# Minibinder swaps against a SleB domain-containing cell wall hydrolase

The target is a cell wall hydrolase SleB domain-containing protein from Bacillales.

Target sequence: MAIGDPLTSKSQLYGRDSVDLLARTLYGETRGDSTSRVAVAYVIMNRKNNSTYYEFKNTNTVEAVVLDPGKFSCFNDGDPNLDDVLRPDTSGPQWKNCVNVAANLSSFSNPIADKCFYNTNTRFAQRSYTQNGKLYYNFPGGNTVVVSSKISIGEHMFFNYVM

Starting binder: DELRRKLRDYLFYLPRYLRLDEEDAWRKFRKAYIVEWMRRNGLYDDDYSHGPFDWDNVLDEEQERELRELFRELLEEYRRR

Co-folded model of the target and the binder:
Amino acid sequence: MAIGDPLTSKSQLYGRDSVDLLARTLYGETRGDSTSRVAVAYVIMNRKNNSTYYEFKNTNTVEAVVLDPGKFSCFNDGDPNLDDVLRPDTSGPQWKNCVNVAANLSSFSNPIADKCFYNTNTRFAQRSYTQNGKLYYNFPGGNTVVVSSKISIGEHMFFNYVM
Amino acid sequence: DELRRKLRDYLFYLPRYLRLDEEDAWRKFRKAYIVEWMRRNGLYDDDYSHGPFDWDNVLDEEQERELRELFRELLEEYRRR
């Protein structure tokens, strides 16, 4: 199995090398904004190492994080990026950068500390509001939290919330 | 039927999950089903994060029983391989 091997279905992702899975995830999530690519990679590592948020308990491998159902839309059936993450353009500069970040992540400074959540800046603004001096964020399904920290990098907002 | 097939593929292609105890395998299977069920019913969007979601109260008792029966059936198929 080689990094970026063309695949015909999602089932072939399971068991692949962590660098390959991380690179495919970055390729599907960050081609519109390569400025935040390292930050997105660190979100994945923060989720892998997190024991505080219920959502990420038992996600102790890159595979478990990125292939957790519904977590990264690029792996959803019908998503426009699915074909590209299964069959990336391995000669292109976007893929090569995703592999470089994935393979050498420890050589990049972590710009987001322990933040485990992100969205586009636009979606963050659409889902957040300030009331009584607190910033609230509305997750799908009516789950509203108080944002405890945030940082915008490129076109993405990275954040945590109060437990 | 399409959902059942996807869940079978998910379970059968993750044998390392089934080398854990059956309770852990059940939790992973149940989560996968609930996410797909919610997406098919318009109750789930393509957000990058889910936050503090109450997984225990998505399905009613009959749905839980049917899902557990499905899990057992698929687990038995896997163990015969």
């Amino acid at each position: 199995m080689a990094i970026g091997d063309p695949l015909t279905s999602k089932s072939q992702l399971y068991g692949r090398d962590s660098v390959d899975l991380l690179a495919r995830t970055l390729y599907g999530e960050t081609r519109g904004d390569s400025t935040s690519r390292v930050a997105v990679a660190y979100v994945i590592m923060n989720r892998k190492n997190n024991s505080t948020y219920y959502e990420f308990k038992n996600t102790n491998t890159v595979e478990a994080v990125v292939l957790d159902p519904g977590k990264f839309s690029c792996f959803n059936d019908g998503d426009p990026n699915l074909d590209d993450v299964l069959r990336p353009d391995t000669s292109g500069p976007q893929w090569k950068n995703c592999v470089n970040v994935a393979a050498n992540l420890s050589s990049f400074s972590n710009p987001i500390a322990d933040k485990c959540f992100y969205n586009t800046n636009t979606r963050f603004a659409q889902r957040s509001y300030t009331q009584n001096g607190k910033l609230y964020y509305n997750f799908p399904g009516g789950n509203t939290v108080v944002v405890s920290s945030k940082i915008s990098i490129g076109e993405h907002m990275f954040f945590n919330y109060v437990m | 039927d399409e959902l059942r097939r996807k869940l079978r593929d998910y379970l059968f292609y993750l044998p390392r999950y089934l080398r854990l105890d059956e309770e852990d395998a059940w939790r992973k299977f149940r989560k996968a089903y609930i996410v797909e069920w919610m997406r098919r019913n318009g109750l789930y969007d393509d957000d990058y994060s889910h936050g503090p979601f109450d997984w225990d109260n998505v399905l009613d008792e009959e749905q839980e029983r049917e899902l557990r029966e499905l899990f057992r059936e698929l687990l038995e198929e896997y163990r015969r391989r």

Every structure here is a computer model, and every effect on binding is predicted from those models, not measured.

## Y48N

Swapping binder Tyr48 for asparagine leaves the modelled interaction about the same. The starting design, our baseline, has no dependable placement on the target, so there is no telling what this loop tyrosine does there. In the mutant, Asn48 hydrogen bonds to target Arg47 through both backbone and side chain, and rests against target Tyr118. Those are sensible contacts for a small amide, but they bring no predicted advantage, and the swap is not kept.

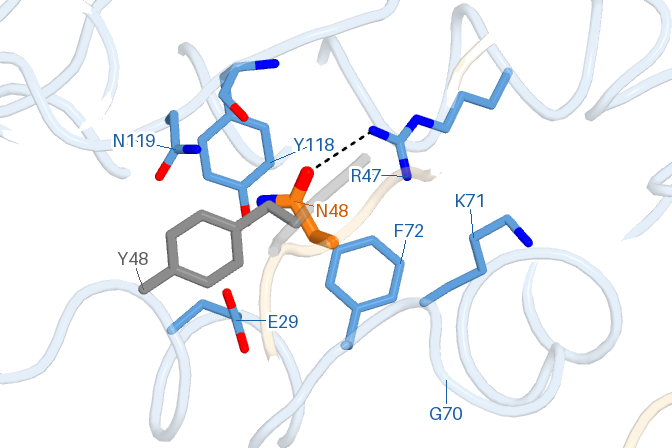
Y48N with target Arg47, Tyr118 and Asn119, showing the old side chain in gray, the new one in orange and target residues in blue. Here and below, any dashes link polar atoms that lie close in one sampled model; only those that persist from model to model count as bonds in the text.

## R27E

R27E, in the binder's second helix, makes no real difference to predicted binding. The swap reverses a charge, which could matter a good deal opposite a charged partner. Neither version settles into a reliable pose, though, so no partner can be identified. The baseline stays.

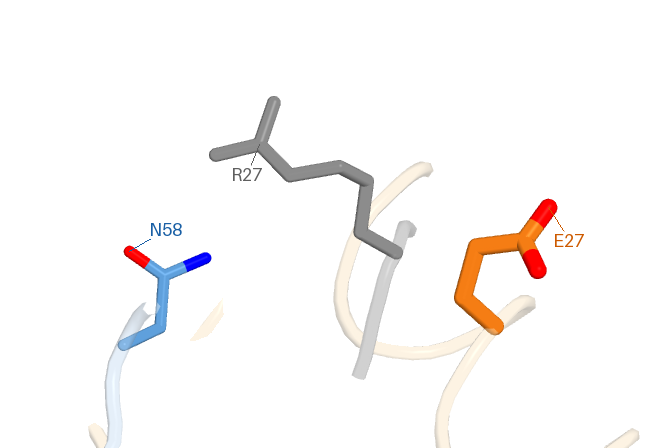
R27E with target Asn58.

## K31R

With K31R, also in the second helix, the prediction holds level. Arg31 forms a salt bridge with target Asp68 and lies against Pro69, but it also comes near the target's positive Lys71. Attraction and repulsion may offset each other, although without a trustworthy baseline pose that is only a guess. Lys31 remains.

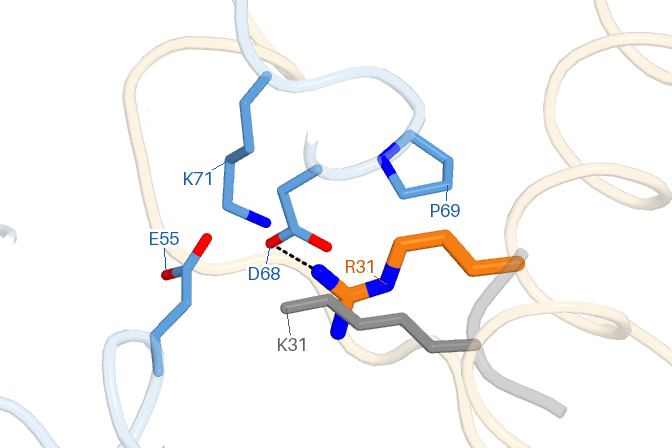
K31R with target Asp68, Pro69 and Lys71.

## Y44N, G51I and P52R

Together, Y44N, G51I and P52R give a predicted loss. All three sit in the long loop after the binder's second helix. They remove an aromatic ring, put a branched side chain in place of flexible glycine, and release proline's hold on the backbone. Any of that could alter the loop's shape, but the mutant is not placed reliably enough to say, and none of the swaps is kept.

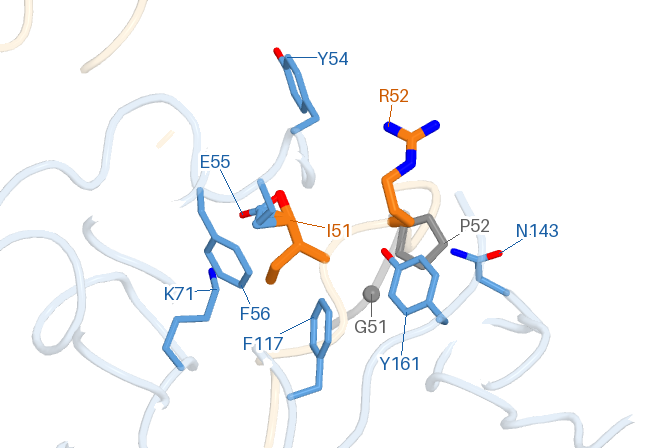
P52R and G51I with target residues including Tyr54, Glu55, Phe117 and Tyr161.

## Y13L, K31Y and S49T

The modelled interaction gets weaker when Y13L, K31Y and S49T are combined. The binder's first helix loses a ring, its second trades a positive charge for a ring, and its loop gains a methyl group. With the docking uncertain before and after, contacts cannot assign the loss to any one swap. The baseline is unchanged.

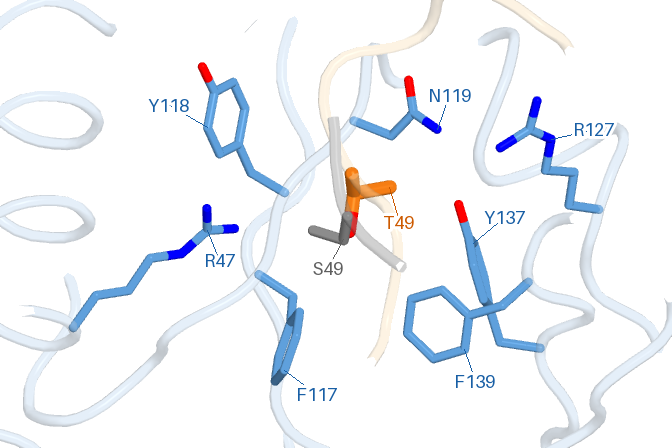
S49T with target residues including Phe117, Tyr118, Asn119 and Phe139.

## P52R

On its own, P52R produces a predicted loss. That makes it a possible contributor to the earlier result with Y44N and G51I. Perhaps proline's rigidity helps the loop in this background, but there are no dependable contacts to test the idea against. The baseline keeps Pro52.

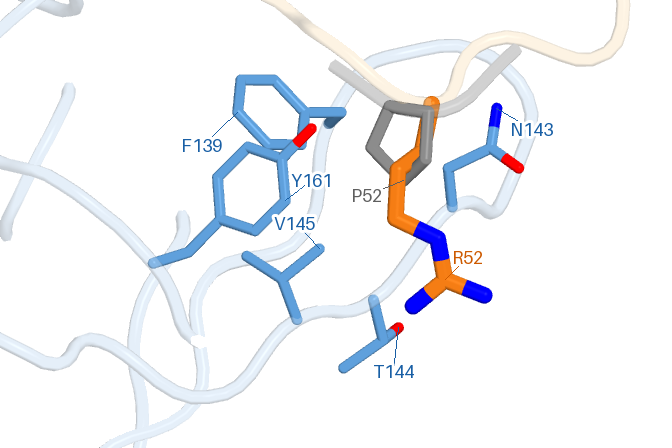
P52R with target Phe139, Asn143, Val145 and Tyr161.

## R27H

Histidine in place of binder Arg27 has no appreciable effect on the modelled interaction. The pose is still unresolved, and the swap is dropped. Arginine, glutamate and histidine all fare alike here, which suggests the starting design depends little on this side chain.

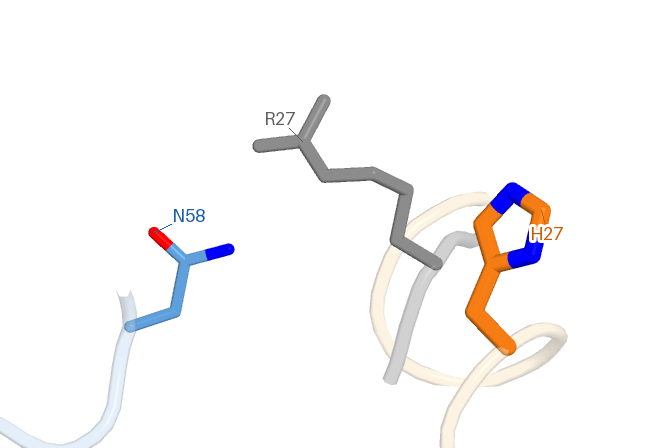
R27H with target Asn58.

## Y10A

Trimming binder Tyr10 to alanine weakens the modelled interaction. Alanine suits a helix such as this first one, so the missing ring is a likelier cause than damage to the backbone. Neither model shows reliably what that ring would touch. Tyr10 stays.

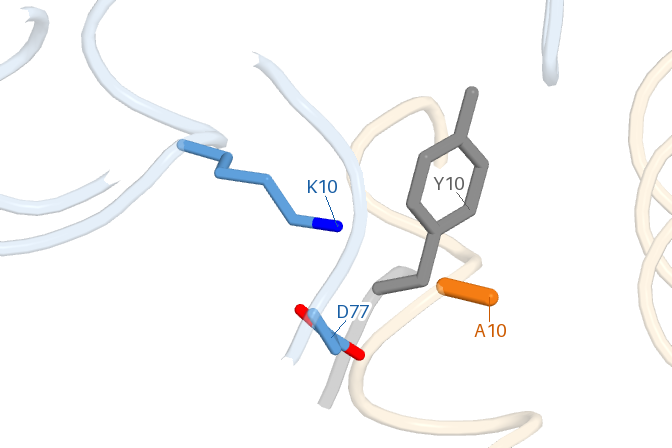
Y10A with target Lys10 and Asp77, the old binder overlaid on the new pose.

## Y10K

Y10K comes out as a predicted loss too, and is discarded. Lysine offers length and a positive charge, but no broad, flat surface. The pose again gives no firm evidence, yet the alanine and lysine results together suggest that binder position 10 prefers an aromatic side chain.

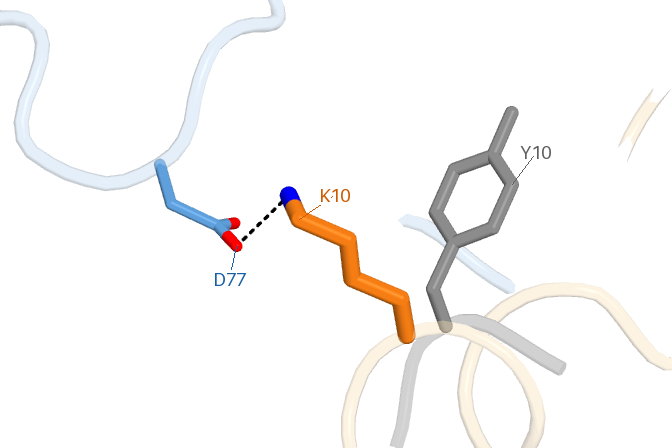
Y10K with target Asp77, the old binder overlaid on the new pose.

## Y10F, R27E and Y44W

Combining Y10F, R27E and Y44W makes the modelled interaction stronger. The binder now has a credible pose. Phe10 just grazes target Tyr14, Trp44 in the binder's loop lies against target Gly70, and Glu27 makes no consistent contact with the target.

Phenylalanine keeps the ring that alanine and lysine lacked, shedding only the hydroxyl. Tryptophan's wide face suits a glycine, whose lack of a side chain leaves the backbone accessible. R27E was neutral alone, so the aromatic swaps are the more tempting explanation, but neither is tested separately. All three go into the new baseline.

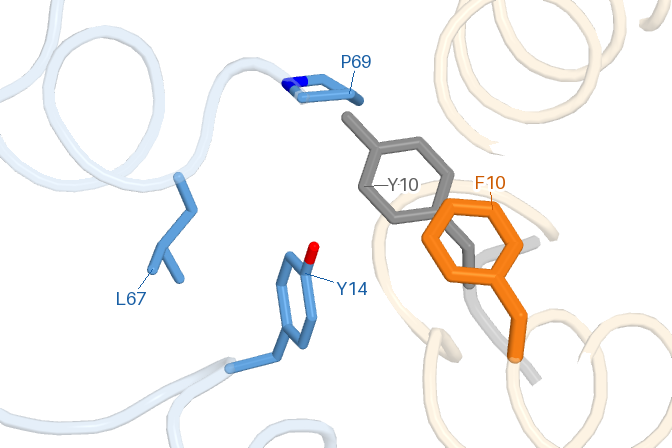
Y10F with target Tyr14, Leu67 and Pro69.

## K31E

Reversing the charge at binder position 31 with K31E brings a large predicted gain. The local contacts do not explain it. Lys31 has a salt bridge with target Asp68, whereas Glu31 puts a negative charge beside that same aspartate. Both touch target Pro69.

Elsewhere, binder Tyr17 meets target Glu63, binder Asp24 forms a salt bridge with target Lys57, and binder His50 settles against target Asn119. In exchange, binder Tyr13, Leu14 and Asp45 lose their respective contacts with target Ser11, Tyr14 and Pro140. My inference is that the binder shifts into a better overall fit, which outweighs the local repulsion. Glu31 is carried forward.

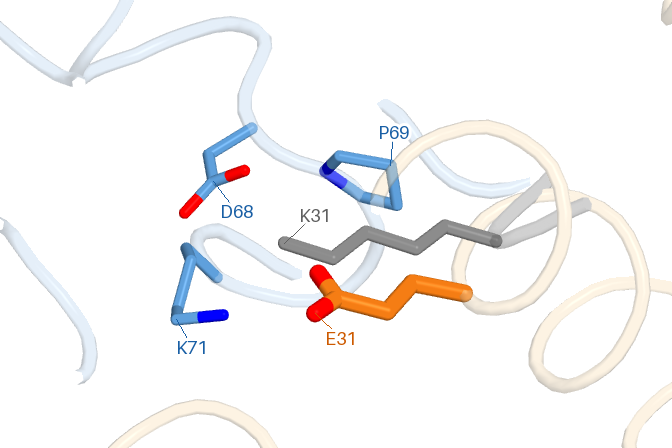
K31E with target Asp68, Pro69 and Lys71.

## K6E, A32P and F53Q

The modelled interaction becomes far weaker with K6E, A32P and F53Q. In the baseline, binder Lys6 forms a salt bridge with target Asp77, binder Ala32 sits against target Pro69, and binder Phe53 brushes target Glu55 and Pro140. The mutant can no longer be placed with confidence.

Glutamate at position 6 would repel the former partner. Proline inside the second helix cannot donate the backbone hydrogen bond a helix needs, and glutamine at 53 removes a hydrophobic ring from the loop. Each is a plausible cause, none is isolated, and all are rejected.

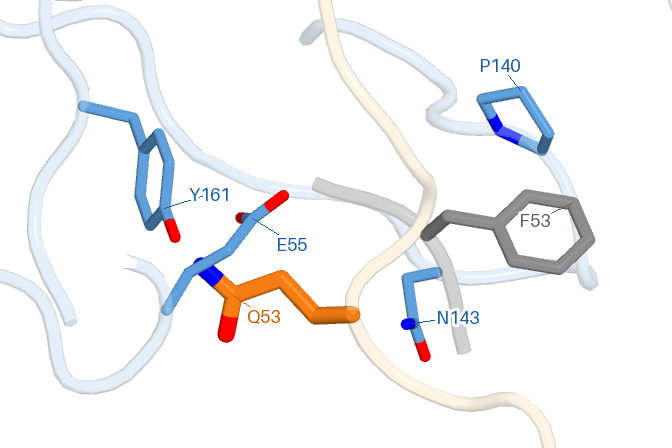
F53Q with target Glu55, Pro140, Asn143 and Tyr161, the mutant overlaid on the baseline's pose.

## E36Q

E36Q, in the binder's second helix, causes a large predicted loss. Glu36 sits near the target's negative Asp77, so neutralizing it might seem helpful, but Gln36 holds no consistent contact with the target. Binder Arg16 gains a salt bridge with target Glu63, while binder Tyr17 loses touch with that residue and binder Asp9 leaves target Ser11.

These changes do not readily account for so big a drop. Since glutamine is nearly the same size as glutamate, the charge itself probably matters, perhaps in positioning the binder. Glu36 is retained.

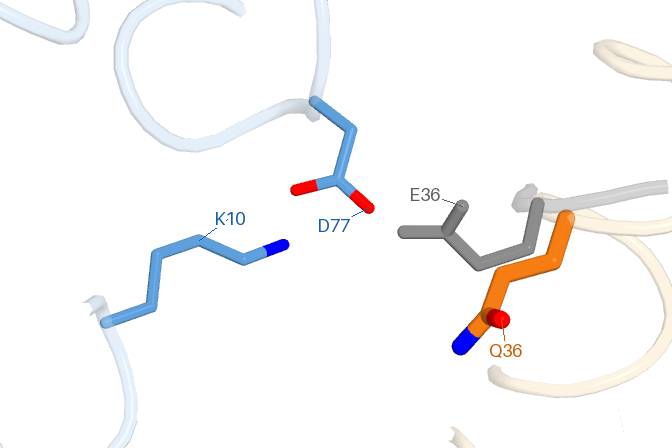
E36Q with target Lys10 and Asp77.

## Y17R

Putting arginine in place of binder Tyr17 yields a predicted gain. The tyrosine, on the first helix, lies against Glu63 and Ala64 in a target helix. Arg17 instead forms a salt bridge with Glu63 and reaches target Gly15. A long, positive side chain can pair with the carboxylate while still offering some surface for contact, which is a likely reason for the improvement. This mutant becomes the baseline.

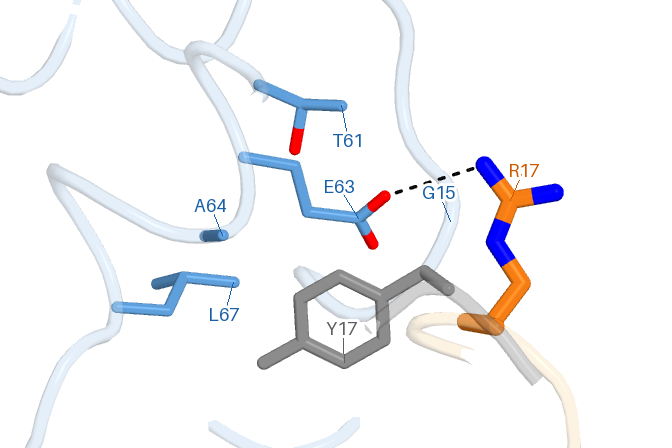
Y17R with target Gly15, Glu63 and Ala64.

## A32F, R39L and P52R

A32F, R39L and P52R jointly strengthen the modelled interaction. Phe32 keeps alanine's contact with target Pro69, and aromatic rings often sit well against proline. Leu39 stays against target Asn76 but gives up arginine's hydrogen bond to the backbone of target Asp77. Arg52 loses proline's backbone hydrogen bond to target Asn143, keeps the contact with Phe139 and extends to Tyr161. Its long chain and flat guanidinium group suit those aromatic residues on the target's strands.

Nearby, binder Ser49 moves from target Lys71 to Ser73, and binder Asp45 loses a salt bridge with target Arg123. P52R alone was a predicted loss in the starting design, so either its effect depends on the background or the other swaps make up for it. All three are kept, with no individual credit.

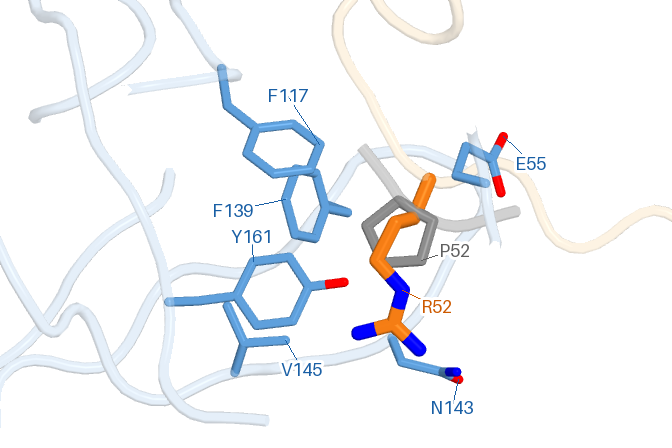
P52R with target residues including Phe139, Asn143 and Tyr161.

## D9Q, L39Q and W44Y

The combination of D9Q, L39Q and W44Y is a predicted loss. Binder Gln9 still touches target Ser11 but lacks aspartate's hydrogen bond to it. Gln39 contacts target Gly78 instead of Asn76. Tyr44 trades tryptophan's close fit against target Gly70 for a hydrogen bond to that residue's backbone and a contact with Ser73.

Other contacts shift as well. Binder Tyr13 gains a hydrogen bond to target Glu63, and binder Asp45 regains its salt bridge with target Arg123. Binder Tyr48 leaves target Gly141, however, and binder Ser49 loses its hydrogen bond to the Gly70 backbone. The new polar contacts may not repay the lost ones and the reduced hydrophobic surface, though no single swap can be blamed. The baseline stands.

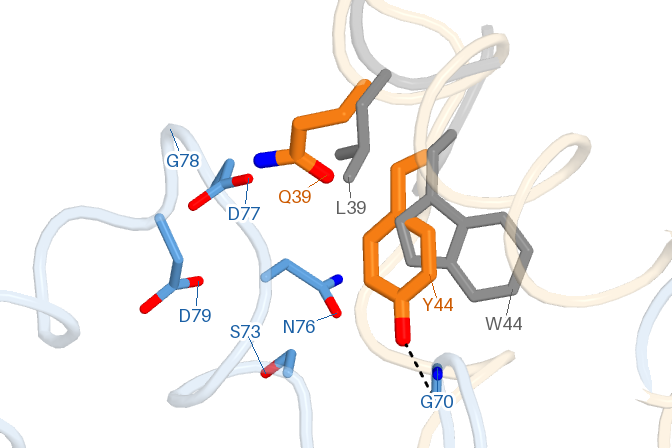
L39Q and W44Y with target residues including Gly70, Ser73, Asn76 and Gly78.

## What the predictions favor

The best design carries Y10F, Y17R, R27E, K31E, A32F, R39L, Y44W and P52R. It has a well-defined modelled interface and a large predicted gain over the start.

Final binder: DELRRKLRDFLFYLPRRLRLDEEDAWEKFREFYIVEWMLRNGLWDDDYSHGRFDWDNVLDEEQERELRELFRELLEEYRRR

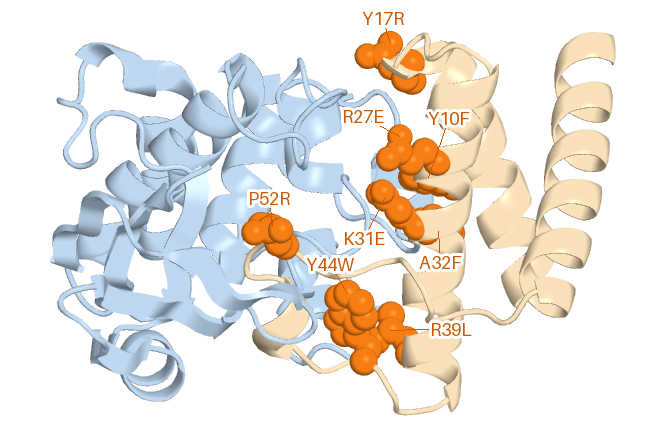
The final complex, with the target in pale blue, the binder in pale orange and the side chains that differ from the start as orange spheres.

The predictions favor hydrophobic cover for the target loop around Pro69 and Gly70, supplied by binder Phe10, Phe32, Val35 and Trp44, with Leu39 against target Asn76. The aromatic at position 10 has support from single swaps, while Phe32, Leu39 and Trp44 arrived only in combinations.

Charged side chains flank that patch. Binder Arg17 pairs with target Glu63, Lys6 with Asp77, Asp24 with Lys57, and Lys28 with Asp68. Glutamate is strongly favored over lysine at binder position 31 and over glutamine at 36, even though both glutamates lie near target aspartates. In the final model, binder Glu36 also has a salt bridge with target Lys10, which may help explain its value.

The binder's loop needs a mix of polar and flat side chains. Its Asp47 pairs with target Arg123 and Arg127, and its His50 meets Tyr118 and Asn119. Binder Tyr48 and Phe53 lie against target Gly141, and binder Arg52 rests on Phe139 and Tyr161.

The models argue against removing the ring at binder position 10 or neutralizing Glu36. On weaker evidence from grouped swaps, they also discourage proline in the second helix, a negative charge at position 6 and more polar residues at 39 and 44. Above all, judge a charge by the whole predicted interface, because its nearest neighbor can be misleading.